# Reading a nanobody interface on GrpE

The target is bacterial GrpE, the nucleotide exchange factor for the chaperone DnaK. The site is a largely beta-stranded surface where hydrophobic side chains lie among charged ones, and the binder is a 123-residue nanobody. Every structure here is a computer model, and every binding outcome is predicted from those models rather than measured.

Target sequence: MSKKHMKGNGGEVPENSEMSGSEELVAVEPGEPDYRELLARKEEELKQSQDRLLRMAAELDNTRKRLEREKSEGIAYANEGLMKDLLPVLDNLERALEHSENEADCGSLVEGVRMTLKGFLDSLARFGCTPFESVGNAFDPNFHEAVMQEEVADYPERTVIREFQKGYTLKERLLRPAMVVVSKAAGDT

Starting nanobody: QVQLVESGGGLVQAGGSLRLSCAASGRASSIYVYGWFRQAPGKERESVAAILVDTGNAHYADSVKGRFTISRDNSKNTVYLQMNSLKPEDTAVYYCAALVRPPGGGGRGEWYWGQGTQVTVSS

Folding the sequences together gives this model.
Amino acid sequence: MSKKHMKGNGGEVPENSEMSGSEELVAVEPGEPDYRELLARKEEELKQSQDRLLRMAAELDNTRKRLEREKSEGIAYANEGLMKDLLPVLDNLERALEHSENEADCGSLVEGVRMTLKGFLDSLARFGCTPFESVGNAFDPNFHEAVMQEEVADYPERTVIREFQKGYTLKERLLRPAMVVVSKAAGDT
Amino acid sequence: QVQLVESGGGLVQAGGSLRLSCAASGRASSIYVYGWFRQAPGKERESVAAILVDTGNAHYADSVKGRFTISRDNSKNTVYLQMNSLKPEDTAVYYCAALVRPPGGGGRGEWYWGQGTQVTVSS
């Protein structure tokens, strides 16, 4: 019957056919592996080897990302030492302003120093370096270093009452804690 | 690892003067604050003075302001306390202290303490 056309049918299919069972294994010698089991084992070994390669590739990619982040952080904080070395210059400018006000020096000189200080602080801020306020706040060991304590009746316990040296942050991290004087509990006596 | 050794204590009459010295050794180049503290018998230790190594800026407790002067010699890793116009109330064991920068330069420092030197002011 033949009508089909694939030219029809030339199909030609002798019967030998079909292939569903063509994976039968034939044992060749006593003790020789079953070839269906050998193929399945080799396919599983190939899959395991492919899985190991994918894990190795993922590990290499994770290592590359970590090293890129470490490099980026190294660049972002490359100037930390320089910034720390410059902070005493700001402290001295602030102290000079205090002395000039006490000695009644020329007001235009004091104002020029004040504008220079503001410009310097603004420049540091553009690079992520900013001061924080300490006096009047509760002592916070994440931001403050208590270098002295004083008993003062007008303050709650553990309050910053004086700033010995201003603290600064660089982006999300402490560059220099504020060096502060903190109040003692009034009932410690 | 910093070692601090005080010297210069002793007995003095009221109105007199003493000069305390404190020599730092070990990782002394990492010190960024020196302080003097004192403890009278039966009292808690109290702050006396502190000085920043880099700038020489100093701060004093109100009870000693105008009478005591803290100074440092960075080349000798030594801090001094000049005590003038001494009063009997200044009688105490005086301790040198140093705030040491952590390795790598960031973060919080660690305080190191000397053994103390006795100062006695007789009336």

Residues are numbered sequentially along each chain, not by an antibody scheme. The target's strands contribute E145, M148, R162, F164, L174 and M179, among others, and its loops add P141, V147 and P177. Each candidate makes one edit to the binder and is compared with the working design, the best so far, which is initially the starting nanobody.

## 1. A50E

What happens when A50, in the binder's CDR2, becomes glutamate?

Prediction: A large loss, with no reliable pose for the complex. A50 sits against the target's M148 and F164. Glutamate probably brings both excess bulk and a hard-to-bury charge into this hydrophobic spot, so alanine stays.

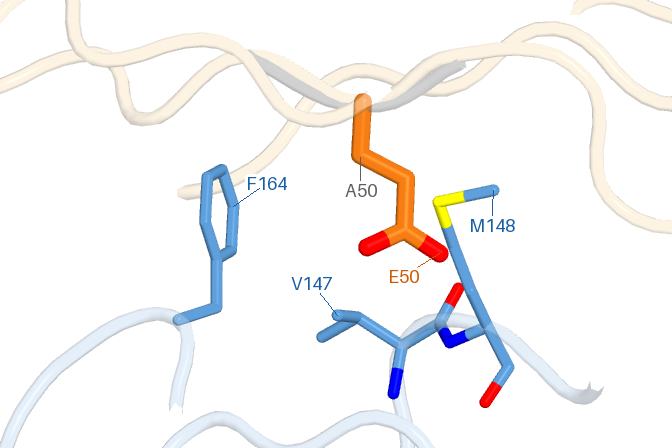
A50E laid onto the earlier design's pose, with the old side chain gray, the new one orange and target V147, M148 and F164 blue. The close-ups each come from a single predicted structure, whose polar contacts are dashed; the text counts only contacts that most of the models share.

## 2. T55L

How does leucine compare with threonine at CDR2 position 55?

Prediction: Essentially no change. T55 only grazes the target's N92 and R95, and leucine makes no consistent contact. Added hydrophobicity seems to offer little without a surface to cover. The working design keeps T55.

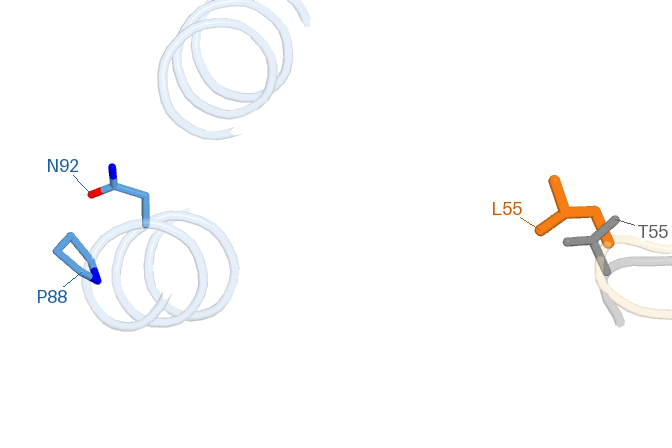
T55L with target P88 and N92.

## 3. W111M

What follows from replacing W111, in CDR3, with methionine?

Prediction: The loss is large, and the candidate cannot be placed with confidence. W111 hydrogen-bonds to the target's E145 and rests on V147. Methionine has neither the broad, rigid ring nor its NH donor, and either could matter. Tryptophan remains.

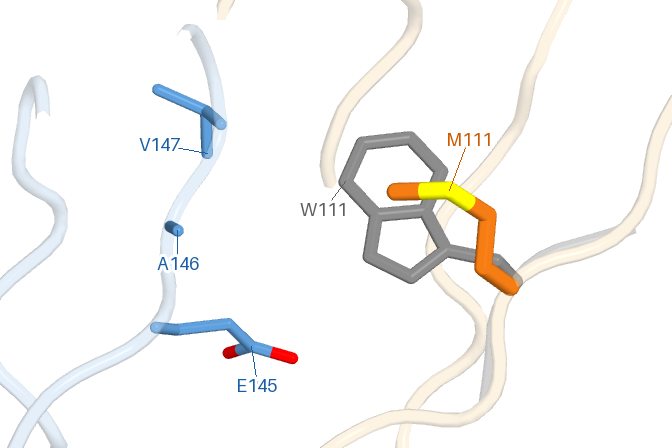
W111M with target E145, A146 and V147.

## 4. R108V

How does the binder fare with valine in place of R108 in CDR3?

Prediction: A loss, with the binding pose uncertain. R108 lies against the target's P141, hydrogen-bonds to the backbone of P141 and H144, and forms a salt bridge with E145. Valine cannot make those polar bonds and is probably too short to compensate through packing. The edit is dropped.

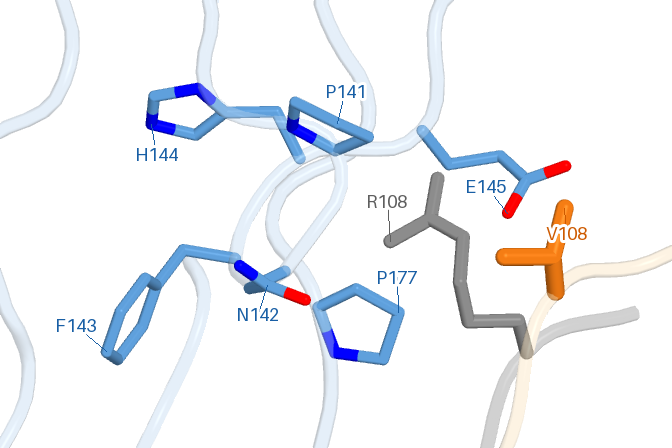
R108V with target P141, H144, E145 and neighboring residues.

## 5. Y32F

What is the effect of turning Y32, in CDR1, into phenylalanine?

Prediction: Neither gain nor loss. Both rings lie against the target's M179, so the tyrosine hydroxyl appears dispensable. A new backbone hydrogen bond from binder D62 to target E150 brings no clear advantage, and Y32 stays.

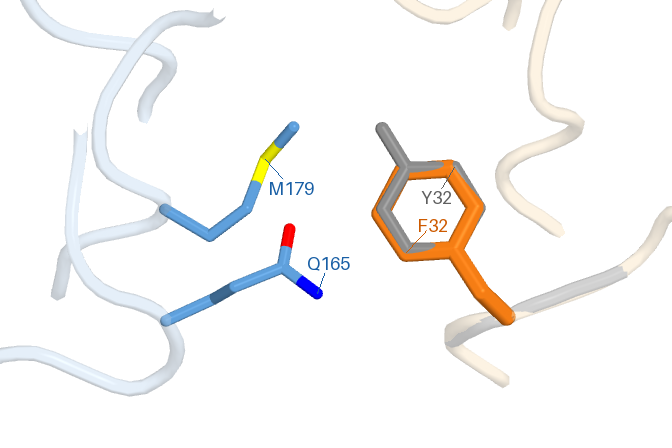
Y32F with target Q165 and M179, the old binder laid onto the new pose.

## 6. L99D

What does aspartate do in place of L99 in CDR3?

Prediction: It causes a large loss and leaves no dependable pose. L99 nestles against the target's E145 and M179. Aspartate removes hydrophobic surface and would put a negative charge beside a glutamate, both plausible penalties. Leucine is retained.

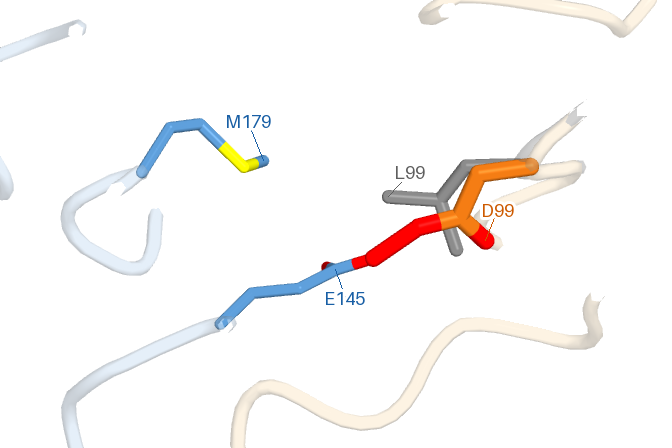
L99D with target E145 and M179.

## 7. R108F

How does phenylalanine compare with arginine at CDR3 position 108?

Prediction: A gain, and R108F enters the working design. Arginine's salt bridge and hydrogen bonds disappear, but the ring spreads across the target's N142, F143, E145, L174 and P177. Given the valine result, broad coverage seems to count for more than hydrophobicity alone. Elsewhere, binder V33 reaches target M179, L52 leaves target Q165, and K65 moves away from the like-charged target R162.

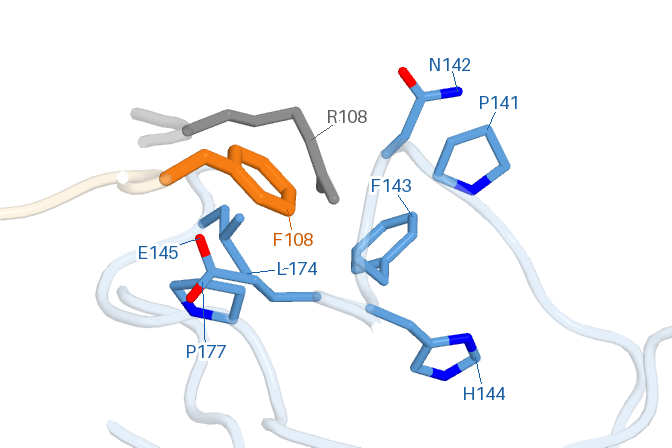
R108F with target P141, N142, F143, H144, E145, L174 and P177.

## 8. G109F

What happens when the neighboring CDR3 residue, G109, becomes phenylalanine?

Prediction: A large loss results, with no trustworthy model of the complex. G109 hydrogen-bonds through its backbone to the target's E145. That close approach may leave no room for a ring, or may require a backbone shape that favors glycine. G109 stays.

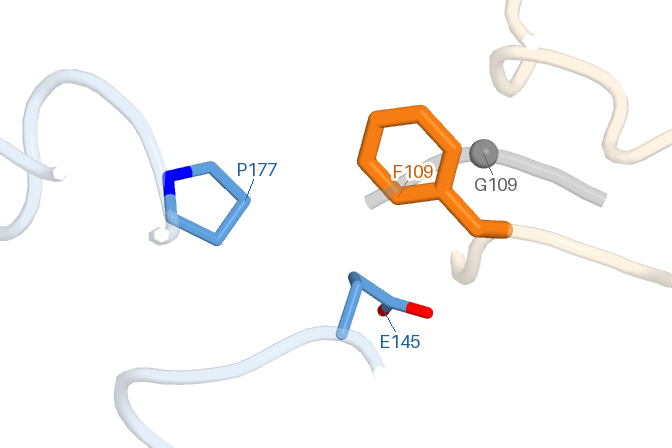
G109F with target E145 and P177.

## 9. H59Y

How does the interface respond to tyrosine in place of H59 in CDR2?

Prediction: About level. In the working design, H59 touches the target's M148, R162, F164 and V181 and hydrogen-bonds to E150 and R162. Tyrosine keeps only the F164 contact, and binder K65 again approaches target R162. The contacts do not explain why this costs so little. The edit is not adopted.

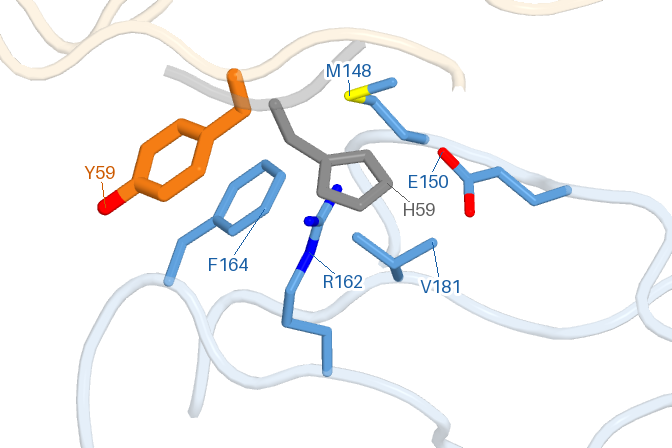
H59Y with target M148, E150, R162, F164 and V181.

## 10. H59D

What if the binder's H59 becomes aspartate?

Prediction: This candidate brings a gain and becomes the working design. D59 gives up histidine's contacts with the target's M148, V181 and E150, but still lies against R162 and F164 and now forms a salt bridge with R162. Binder Y60 adds a backbone hydrogen bond to the same arginine. Charge pairing, which tyrosine cannot offer, is the likely advantage.

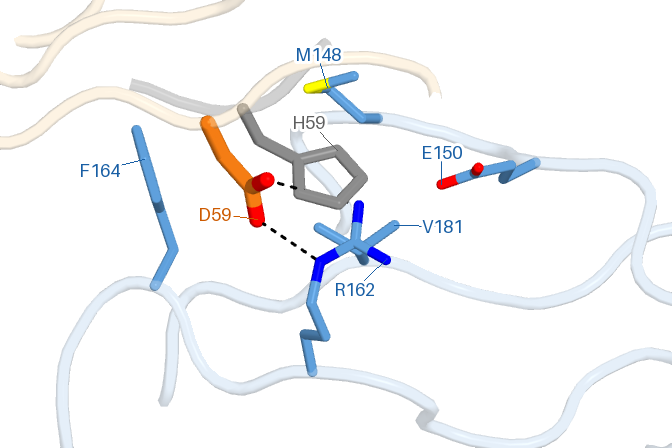
H59D with target M148, E150, R162, F164 and V181.

## 11. A58S

What comes of changing A58, in CDR2, to serine?

Prediction: No appreciable difference. Both side chains merely brush the target's F164, and the added hydroxyl finds no target partner. The working design keeps alanine.

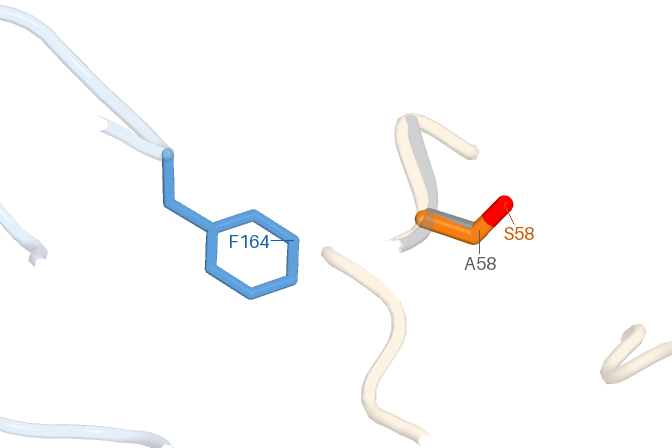
A58S with target F164.

## 12. Y32T

How does threonine serve in place of the CDR1 residue Y32?

Prediction: The outcome is effectively unchanged. Y32 by now hydrogen-bonds to the target's E145 and lies against E145 and M179, whereas threonine only skims M179. Other contacts shift: binder L99 meets M179 as L52 leaves it, and binder R101 hydrogen-bonds to target Q165 while nearing the like-charged R176. These shifts may offset the missing ring. Y32 stays, though its position appears tolerant.

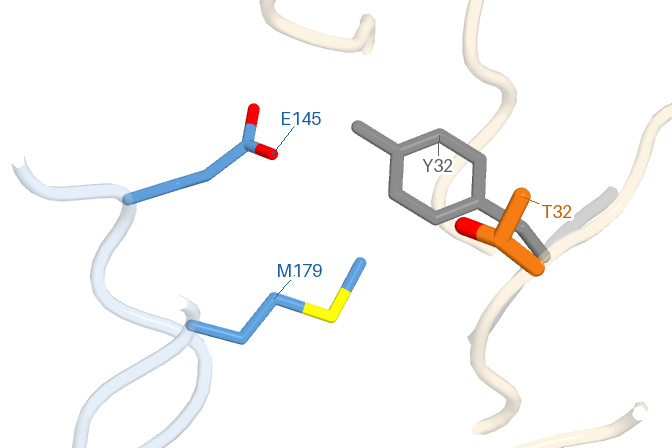
Y32T with target E145 and M179.

## 13. A50Y

What is the result of putting tyrosine at CDR2 position 50?

Prediction: A large loss, without a credible pose. A ring might seem to suit the target's M148 and F164, but alanine already touches both. Since glutamate also fares badly, lack of space is the simplest shared explanation. A50 is kept.

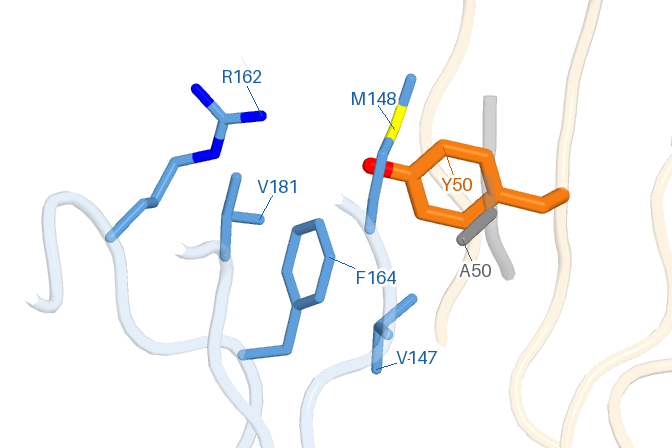
A50Y with target V147, M148, R162, F164 and V181.

## 14. G107Y

What happens when G107, in CDR3, becomes tyrosine?

Prediction: The edit yields a gain and joins the working design. Glycine scarcely reaches the target's P177, while tyrosine covers R176, P177 and M179, apparently filling unused space. Binder F108 adds a backbone hydrogen bond to target E145 but leaves N142, and binder V33 and L52 lose contact with M179. The ring seems to take over that methionine surface.

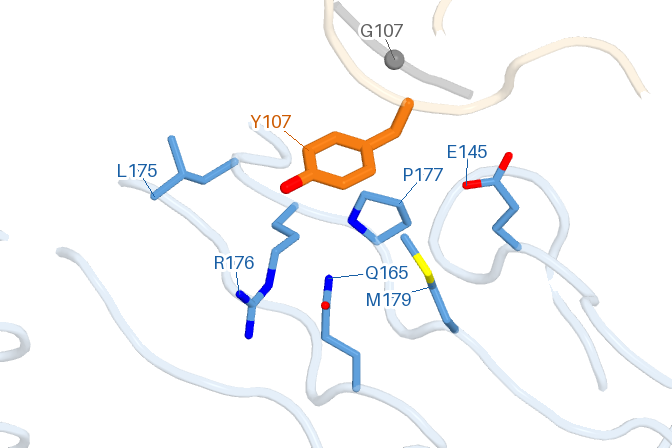
G107Y with target R176, P177, M179 and neighboring residues.

## 15. F108Y

How does adding a hydroxyl to the binder's F108, making tyrosine, affect the design?

Prediction: A loss. Y108 hydrogen-bonds to the target backbone at P141, N142 and F143 and still touches E145 and P177, but loses the L174 contact and its backbone bond to E145. Binder Y107 also comes off target R176 and M179, and V33 off V147. Binder V33 and L52 return to M179 and R45 forms a backbone bond to target K184, without making up the difference. Satisfying the hydroxyl may pull CDR3 out of position, so F108 stays.

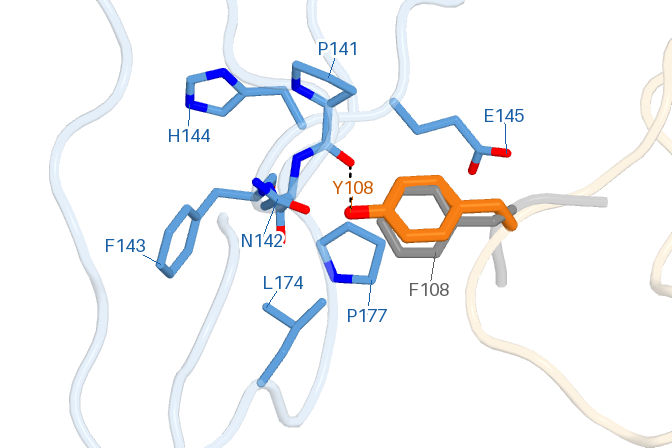
F108Y with target P141, N142, F143, E145, L174 and P177.

## 16. D59H

What follows from returning CDR2 position 59 to histidine?

Prediction: The reversal produces a loss. Histidine regains the target's M148 and V181 but has only a hydrogen bond to R162 in place of the salt bridge. Backbone bonds from binder Y60 to R162 and from binder D62 to target E150 vanish, as does binder L52's contact with target Q165. This supports charge pairing over wider packing here, and D59 remains.

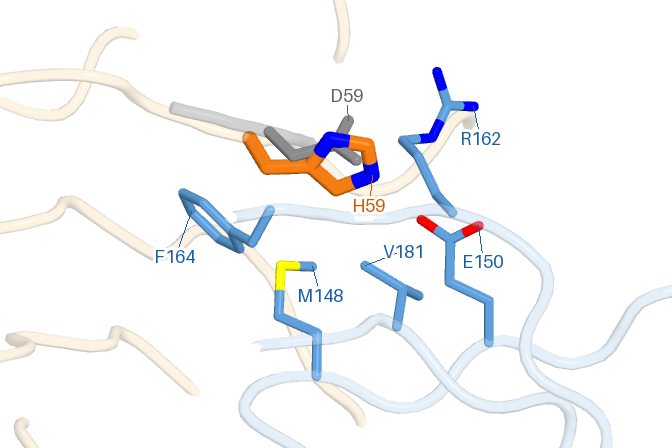
D59H with target M148, E150, R162, F164 and V181.

## 17. L52F

How does phenylalanine compare with leucine at CDR2 position 52?

Prediction: A large loss. F52 keeps leucine's contacts with the target's F164 and Q165 and extends to M179. Binder Y107, however, leaves R176 and M179 for packing and a hydrogen bond at target L174, and F108 loses its backbone bond to target E145. Binder R45 gains a backbone bond to target K184. The two rings may compete for M179, although the contacts do not fully explain the size of the loss. Leucine stays.

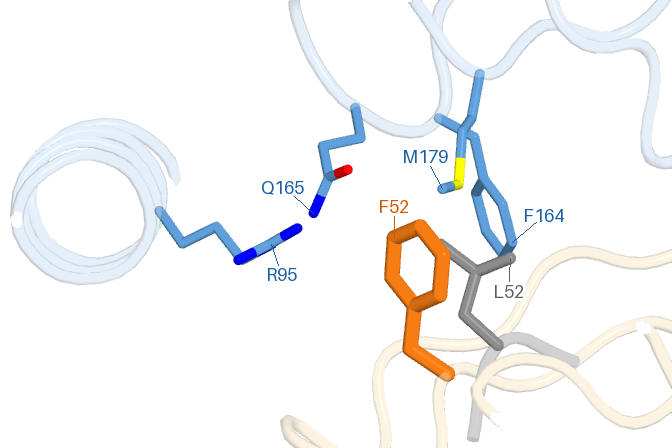
L52F with target R95, F164, Q165 and M179.

## What this target wants from a binder

The best design overall carries H59D, G107Y and R108F. It shows a large predicted gain over the start, and its interface is modelled with confidence.

Final nanobody: QVQLVESGGGLVQAGGSLRLSCAASGRASSIYVYGWFRQAPGKERESVAAILVDTGNADYADSVKGRFTISRDNSKNTVYLQMNSLKPEDTAVYYCAALVRPPGGGYFGEWYWGQGTQVTVSS

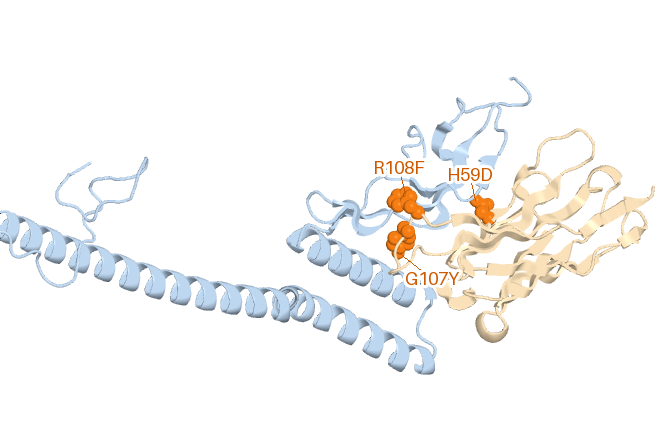
The final complex, with the target pale blue, the binder pale orange and the side chains that differ from the start as orange spheres.

In CDR3, the predictions favor two adjacent aromatic rings: tyrosine at 107 over the target's R176, P177 and M179, and phenylalanine at 108 over E145, L174 and P177. Around them they favor keeping hydrophobic L99 against target E145, G109 with its backbone bonded to that glutamate, and the broad ring of W111 on target V147.

In CDR2, they favor a small alanine at 50 against the target's M148 and F164, leucine at 52 beside F164 and Q165, and a negatively charged aspartate at 59 paired with target R162. Binder positions 32, 55 and 58 appear indifferent to the edits tried.

The predictions argue against bulk at binder positions 50, 52 and 109, negative charge at 50 and 99, methionine at 111, and valine or tyrosine at 108. A new contact is best judged together with whatever it displaces.